# Mutating a nanobody against a Sistotremastrum DRBM domain-containing protein

The target, a DRBM domain-containing protein from Sistotremastrum (possibly one domain of it): MDRLKTAIKEYTFSTSRNYLDQVNELAQQKQIDLTWGESRNGPNHDVVWQAWPIVAGKAYPDYNRAGKNIQEAKRNSAQEMISIQGTETK

The starting nanobody, numbered sequentially rather than by an antibody scheme: EVQLVESGGGLVQPGGSLRLSCAASGGLFKYFILGWFRQAPGKEREFVAAIIMNSDSTAYADSVKGRFTISADNSKNTAYLQMNSLKPEDTAVYYCAKDWVPYAADWGQGTLVTVSS

Co-folded model of the target and the binder:
């Protein structure tokens, strides 16, 4: 995780592209194994999702975030990995 | 540490209503999920309803849809479960939960709801 956080801190993200895609690409560039855990809650027609990063086979549930679909949940999780402390209420 | 404070519950007649509350405090982040599970005696804990805070997206178990409504007061980090048209089959201990994934979950203490004449 620390290698990935350092890479994120040094990277210039484009606002014209999906941040989830950019985090995935950055991990690949740095040869960091990044995948995503996924959890769904509710029946198929009435569901909310949760997603969290898995770095080098280790899950990091502190970055678990929810969304109305799996892509939104992953984007929210990736945004938390990018987000600096000024975006959350203490 | 995250803390969940549950309130509500009690004894109610069939057809009655109750409202449960779950207030989250501590190290909170944007778009966290709150919800309820319930466990009747001798049964497994089952999902009831969930809401994504600050997004207000919801999900319900089929057994409660149309009778229960989950809502949020995002300024208070609080979810509410309005339970209408209660049946004896709804009798259970109701647990509030936050961000329940296989590796981590924050759970409330549980609130007993008894539906009986």
């Amino acid at each position: 995780m620390d290698r990935l956080k350092t890479a994120i801190k040094e990277y210039t993200f484009s606002t014209s592209r999906n941040y989830l895609d950019q985090v995935n690409e950055l991990a690949q560039q740095k040869q960091i194994d990044l995948t995503w855990g996924e959890s769904r809650n509710g029946p198929n027609h009435d569901v909310v999702w949760q997603a969290w990063p898995i770095v080098a086979g280790k899950a990091y549930p502190d970055y678990n975030r929810a969304g109305k679909n799996i892509q939104e949940a992953k984007r929210n999780s990736a945004q938390e990995m990018i987000s600096i402390q000024g975006t959350e209420t203490k | 540490e995250v803390q969940l404070v549950e309130s509500g519950g009690g004894l109610v007649q069939p057809g009655g209503s109750l409202r449960l509350s779950c207030a989250a405090s501590g190290g909170l982040f944007k778009y966290f999920i709150l919800g309820w599970f319930r466990q009747a005696p001798g049964k497994e804990r089952e999902f009831v309803a969930a809401i994504i805070m600050n997004s207000d997206s919801t999900a319900y178990a089929d057994s409660v849809k149309g009778r229960f409504t989950i809502s949020a007061d995002n300024s208070k980090n609080t979810a509410y479960l309005q339970m209408n048209s209660l049946k004896p089959e709804d009798t259970a201990v109701y647990y509030c939960a936050k961000d329940w994934v296989p590796y981590a979950a924050d759970w409330g203490q549980g609130t007993l709801v008894t539906v009986s004449s």

Every structure and binding outcome here came from computational prediction, and none was measured.

## T58→Y

The binder's T58, in CDR2, only grazed target D46 and V48. Following T58→Y, the target was predicted to be bound less well than by the starting design, which remained the incumbent. The mutant had no reliable pose; perhaps a rigid ring was hard to accommodate here.

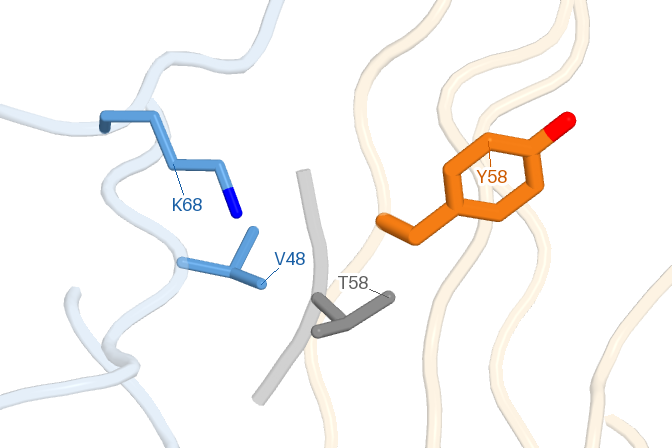
T58→Y near target V48 and K68, with the old side chain gray, the new one orange and target residues blue. Here and below, any dashes link polar atoms that lie close in one sampled model; a bond that most other predictions lack is treated as absent in the text.

## F29→K and A104→M

In the binder, F29 of CDR1 rested against target R65, and A104 of CDR3 against target P61. The modeled complex suggested that the pair left binding about the same, so neither was kept. Both contacts survived. The lysine formed a salt bridge with target E80 but sat near the positive R65, effects that may have canceled.

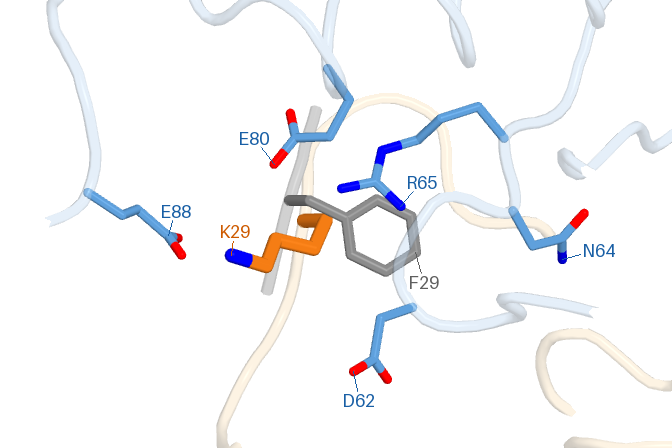
F29→K with target R65 and E80.

## A50→I

The binder's A50, in CDR2, lightly touched target V48. For A50→I, the prediction was a loss of affinity, and the incumbent stood. No dependable pose emerged, possibly because a branched side chain needed more room than alanine had left.

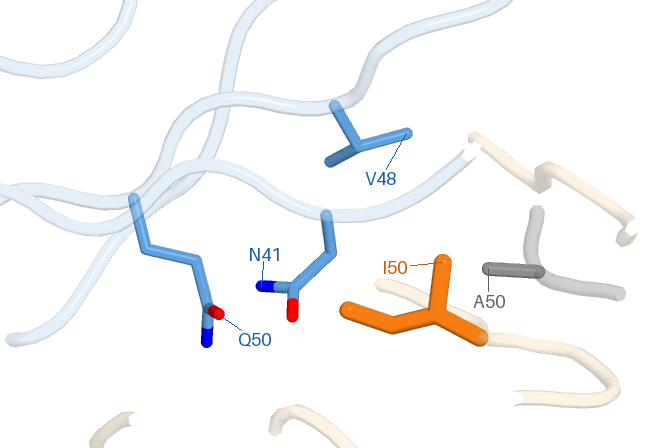
A50→I with target N41, V48 and Q50.

## F29→H and Y103→K

Binder F29 leaned on target R65, while Y103 in CDR3 lay against target W52, A59 and P61. When both mutations were introduced, predicted binding held roughly steady, and they were set aside. Histidine kept the R65 contact and added a hydrogen bond, and binder I33 reached target A66. The lysine found no lasting partner, so the tyrosine's contacts were either dispensable or compensated for.

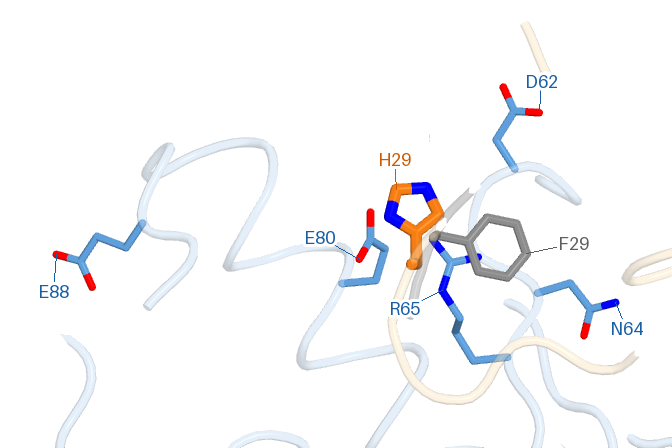
F29→H with target N64 and R65.

## F29→E and Y103→T

This mutant replaced the same binder rings, F29 beside target R65 and Y103 beside target W52, A59 and P61. The outcome was a less stable predicted complex, and the incumbent stayed. Glutamate might seem a natural partner for R65, but without a trustworthy pose, neither mutation could be singled out.

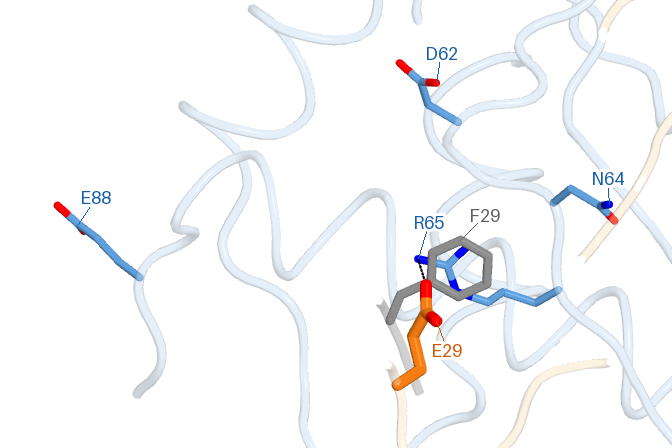
F29→E with target D62, R65 and E88.

## I52→T and A59→V

In the binder's CDR2, I52 nestled against target V48, A66 and G67, and A59 against target V47 and V48. With both mutations present, the binder's hold was expected to loosen, so they were dropped. The pose was uncertain. Lost hydrophobic surface at 52 or crowding at 59 could have been responsible.

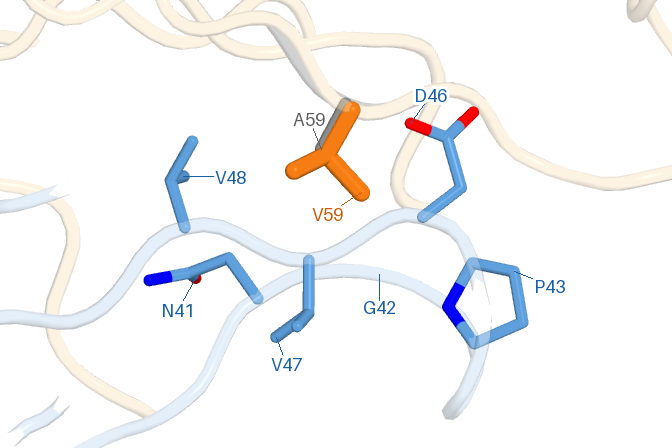
A59→V near target V47 and V48, with the mutant laid onto the earlier design's pose.

## Y31→L and T58→I

Both binder residues were peripheral: Y31 in CDR1 brushed target R65 and A66, and T58 brushed target D46 and V48. Following these mutations, predicted binding fell below the incumbent's, and neither was retained. No convincing pose formed, and such faint original contacts did not explain the decline.

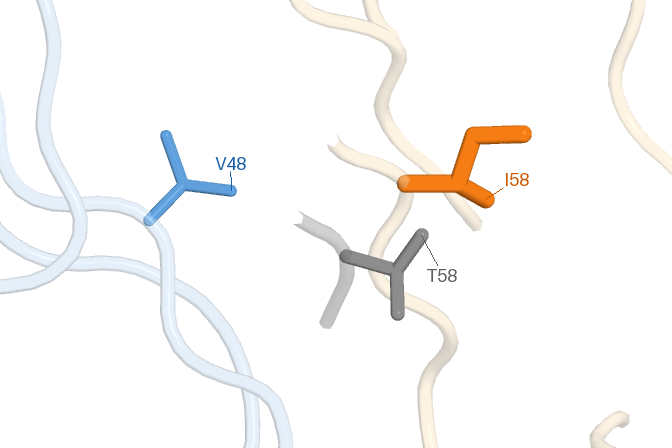
T58→I beside target V48.

## I52→T

This time binder I52, the partner of target V48, A66 and G67, was changed alone. The model suggested looser binding, again with no settled pose, and isoleucine stayed. Threonine is also branched, but smaller and polar, so this patch probably needed the larger hydrophobic surface. The mutation could by itself account for the earlier decline with A59→V.

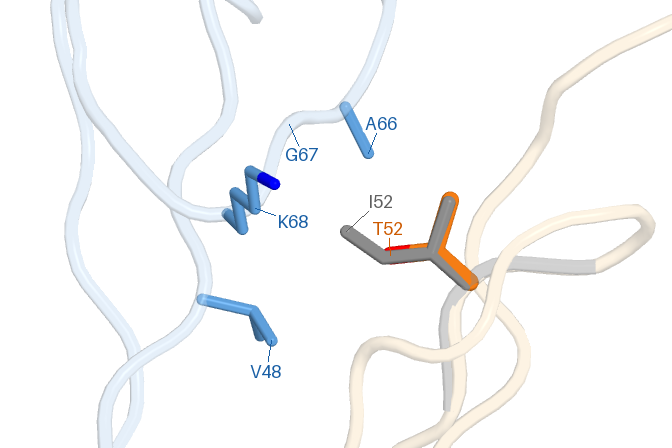
I52→T near target V48, A66 and G67, with the mutant laid onto the earlier design's pose.

## V101→A

The binder's V101, in CDR3, sat against target Q50 and W52. The predicted outcome of V101→A was a gain of affinity, making this mutant the incumbent.

Alanine kept both contacts, and its backbone formed hydrogen bonds with target Q50 and N64. The backbone of binder D99 also bonded to N64, and binder I33 met target A66. The smaller side chain probably let the loop approach closely enough to use its main chain.

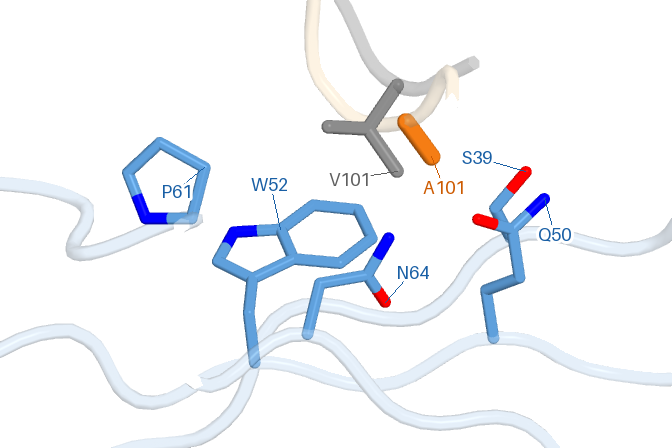
V101→A with target Q50, W52 and N64.

## Y31→L and D99→N

Binder Y31 now skimmed only target R65, while D99 in CDR3 made its backbone hydrogen bond to target N64. When both mutations entered the incumbent, predicted binding improved, and both were carried forward.

Leucine made no persistent contact, and asparagine only grazed target Q50 and N64, but binder F32 settled against target Q50, N64 and R65. Removing a charge beside neutral amides may have helped, though this mutant could not separate the two changes.

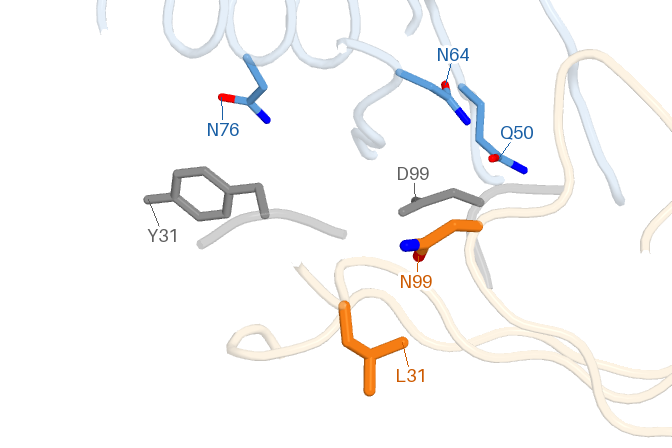
D99→N and Y31→L with target Q50, N64 and N76.

## L31→F and T58→K

Binder L31 had no regular partner, and T58 still barely reached target D46 and V48. Together, the mutations stabilized the modeled complex, and this mutant became the incumbent.

F31 lay against target R65 and N76 and made a backbone-to-backbone hydrogen bond with target A66, while K58 stayed peripheral. Binder N99 now touched target N64 and bonded to its backbone, and the backbone of binder W100 bonded to target Q50. Binder F32 gave up target Q50, N64 and A66.

A flat ring suits the flat ends of arginine and asparagine, making F31 a plausible but unproven contributor. Lysine's flexibility may have made it easier to accommodate at 58 than tyrosine or isoleucine.

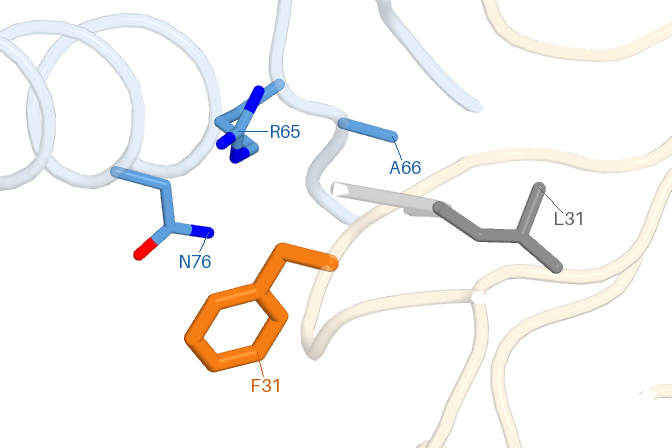
L31→F with target R65, A66 and N76, with the old binder laid onto the new pose.

## A59→R

Binder A59 fitted against target D46, V47 and V48. With arginine there, the binder's hold was predicted to loosen sharply, and alanine was retained. No credible pose remained. Despite the nearby negative charge of D46, the site was probably too tight for so long a side chain.

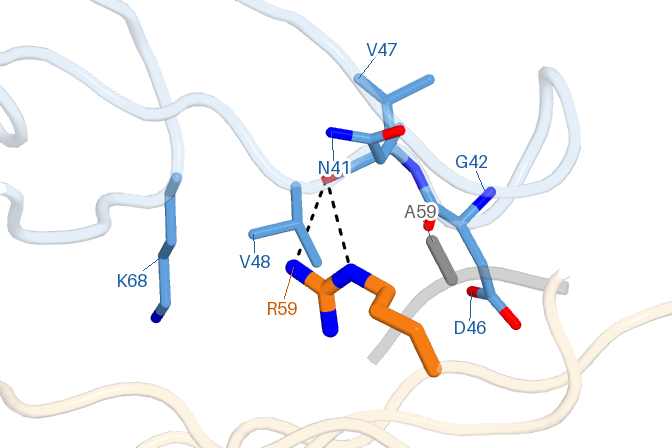
A59→R with target D46, V47 and V48.

## N99→D

Binder N99 touched target N64 and hydrogen-bonded to its backbone. Following the return to aspartate, the target was predicted to be bound far less well, with no reliable pose, so asparagine stayed. The two are nearly the same shape, but aspartate is charged and cannot donate a side-chain hydrogen bond. This single mutation suggested that the neutral amide mattered, at least in this incumbent.

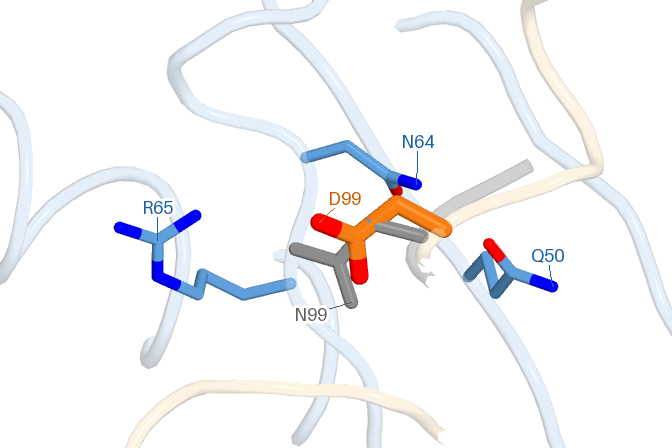
N99→D with target Q50, N64 and R65.

## F29→V and S57→G

By now binder F29 had no consistent target contact, and S57 in CDR2 only skirted target V48 and K68. The modeled complex suggested that the pair tightened binding, and the mutant took over as incumbent.

Neither new residue gained a contact. Instead, binder I52 reached target K68, and binder D56 formed a salt bridge with it. Glycine may have let CDR2 bend toward that lysine, although its effect was not isolated from valine's.

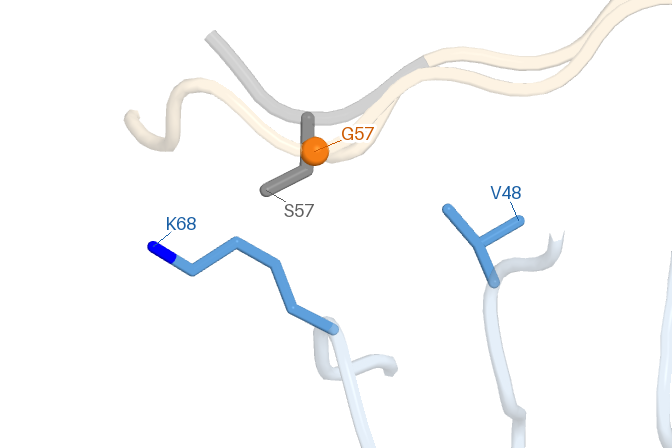
S57→G with target V48 and K68.

## S55→I and G57→L

In the binder's CDR2, S55 lightly touched target K68 and E72, and G57 grazed target V48 and K68. The prediction for this pair was a large loss of affinity, and it was discarded.

L57 pressed against target K68, while I55 merely brushed target N76. Binder I52 and D56 both lost K68, and binder A101 no longer rested on target Q50. The added bulk apparently traded a salt bridge and snug packing for a less useful contact.

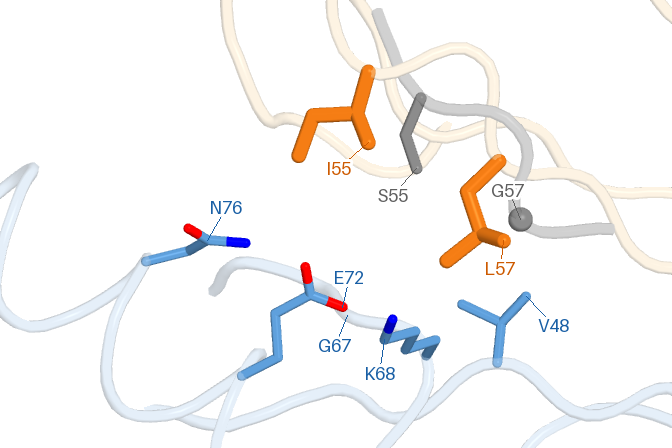
G57→L and S55→I with target V48, K68, E72 and N76.

## I33→M and I52→M

Binder I33, in CDR1, sat against target N41 and Q50, and I52 against target V48, A66, G67 and K68. When both became methionine, predicted binding declined steeply, and the incumbent stood. The pose could not be placed with confidence. Methionine is hydrophobic but longer and floppier, so isoleucine's compact shape probably mattered at one or both sites.

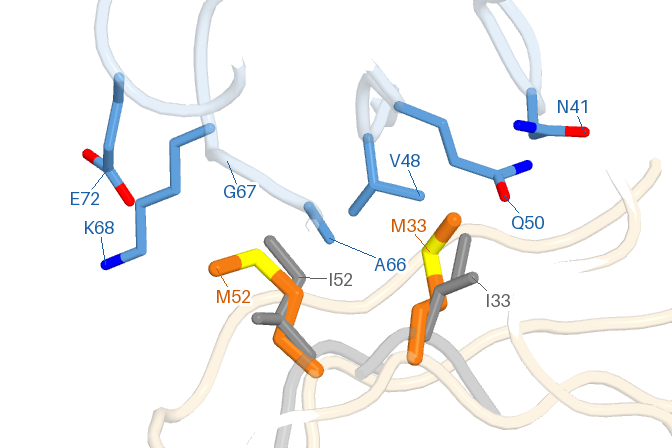
I52→M and I33→M with target N41, V48, Q50 and A66.

## A59→N and P102→A

Binder A59 adjoined target D46, V47 and V48, and P102 in CDR3 lay on target W52. The pair destabilized the modeled complex and was not kept.

N59 hydrogen-bonded to the backbone of target N41 and D46 but left V47. A102 touched target W52, P61 and N64, and the backbone of binder N99 bonded to N64. However, binder W100 lost its hydrogen bond to target N41, and binder A101 its bond to N64. Those losses, or a CDR3 loosened without proline, may have outweighed the new contacts.

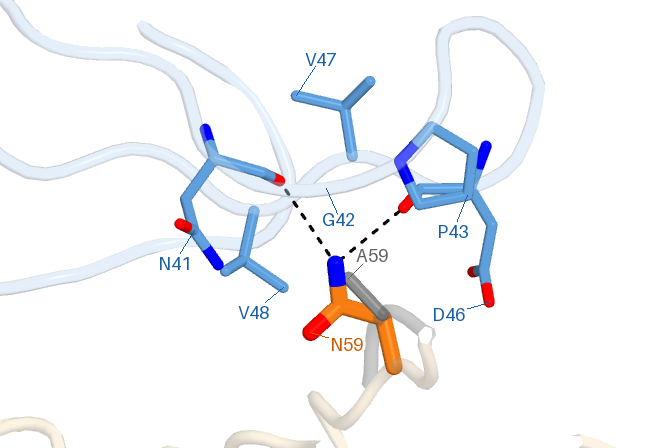
A59→N with target N41, D46, V47 and V48.

## F32→P and P102→R

Binder F32, in CDR1, leaned on target R65, and P102 on target W52. With both mutations present, the binder's hold was expected to weaken greatly, leaving the incumbent in place.

P32 still touched R65, but R102 found no stable partner. Binder F31 lost target R65 and N76, along with its backbone bond to target A66. Proline may have distorted CDR1 while arginine forfeited the tryptophan contact.

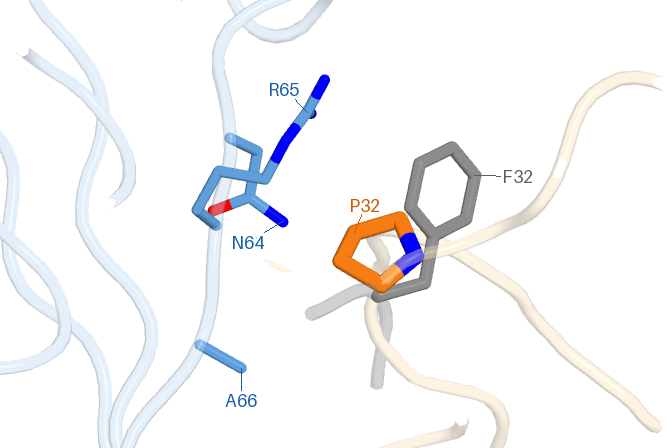
F32→P with target N64, R65 and A66.

## What this target wants from a binder

The best design carried F29→V, Y31→F, S57→G, T58→K, D99→N and V101→A. It was predicted to bind far better than the start, with a confidently modeled interface.

Its sequence: EVQLVESGGGLVQPGGSLRLSCAASGGLVKFFILGWFRQAPGKEREFVAAIIMNSDGKAYADSVKGRFTISADNSKNTAYLQMNSLKPEDTAVYYCAKNWAPYAADWGQGTLVTVSS

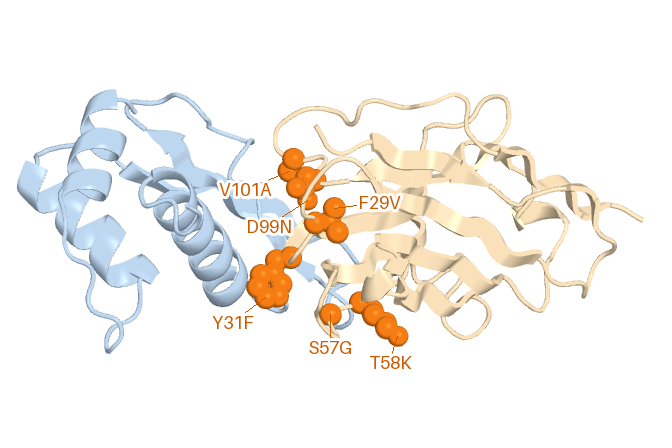
The whole final complex, with the target pale blue, the binder pale orange and side chains that differ from the start as orange spheres.

The predictions favored a close-fitting CDR3: a neutral amide at binder 99 for target N64, and a small residue at 101, whose backbone bonded to target Q50 and N64. Around them, binder W100 engaged target N41 and Q50, P102 met target W52, and Y103 met target P61. In CDR1, the favored design placed aromatic rings at 31 and 32 against target R65, and isoleucine at 33 against target N41 and Q50.

In CDR2, the predictions favored isoleucine at 52 for the patch around target V48, alanine at 50 and 59, and glycine at 57 beside D56's salt bridge to target K68. The framework contributed too, though it was never varied: binder F47 met target N41 and G42, binder D62 met target P43, and binder Y60 and K65 bonded to target D46.

The predictions disfavored aspartate at binder 99, threonine at 52, tyrosine at 58 and added bulk at 50 or 59. With less certainty, because the mutations came in pairs, they also argued against large hydrophobic residues at 55 and 57, methionine at 33 and 52, proline at 32 and replacing P102.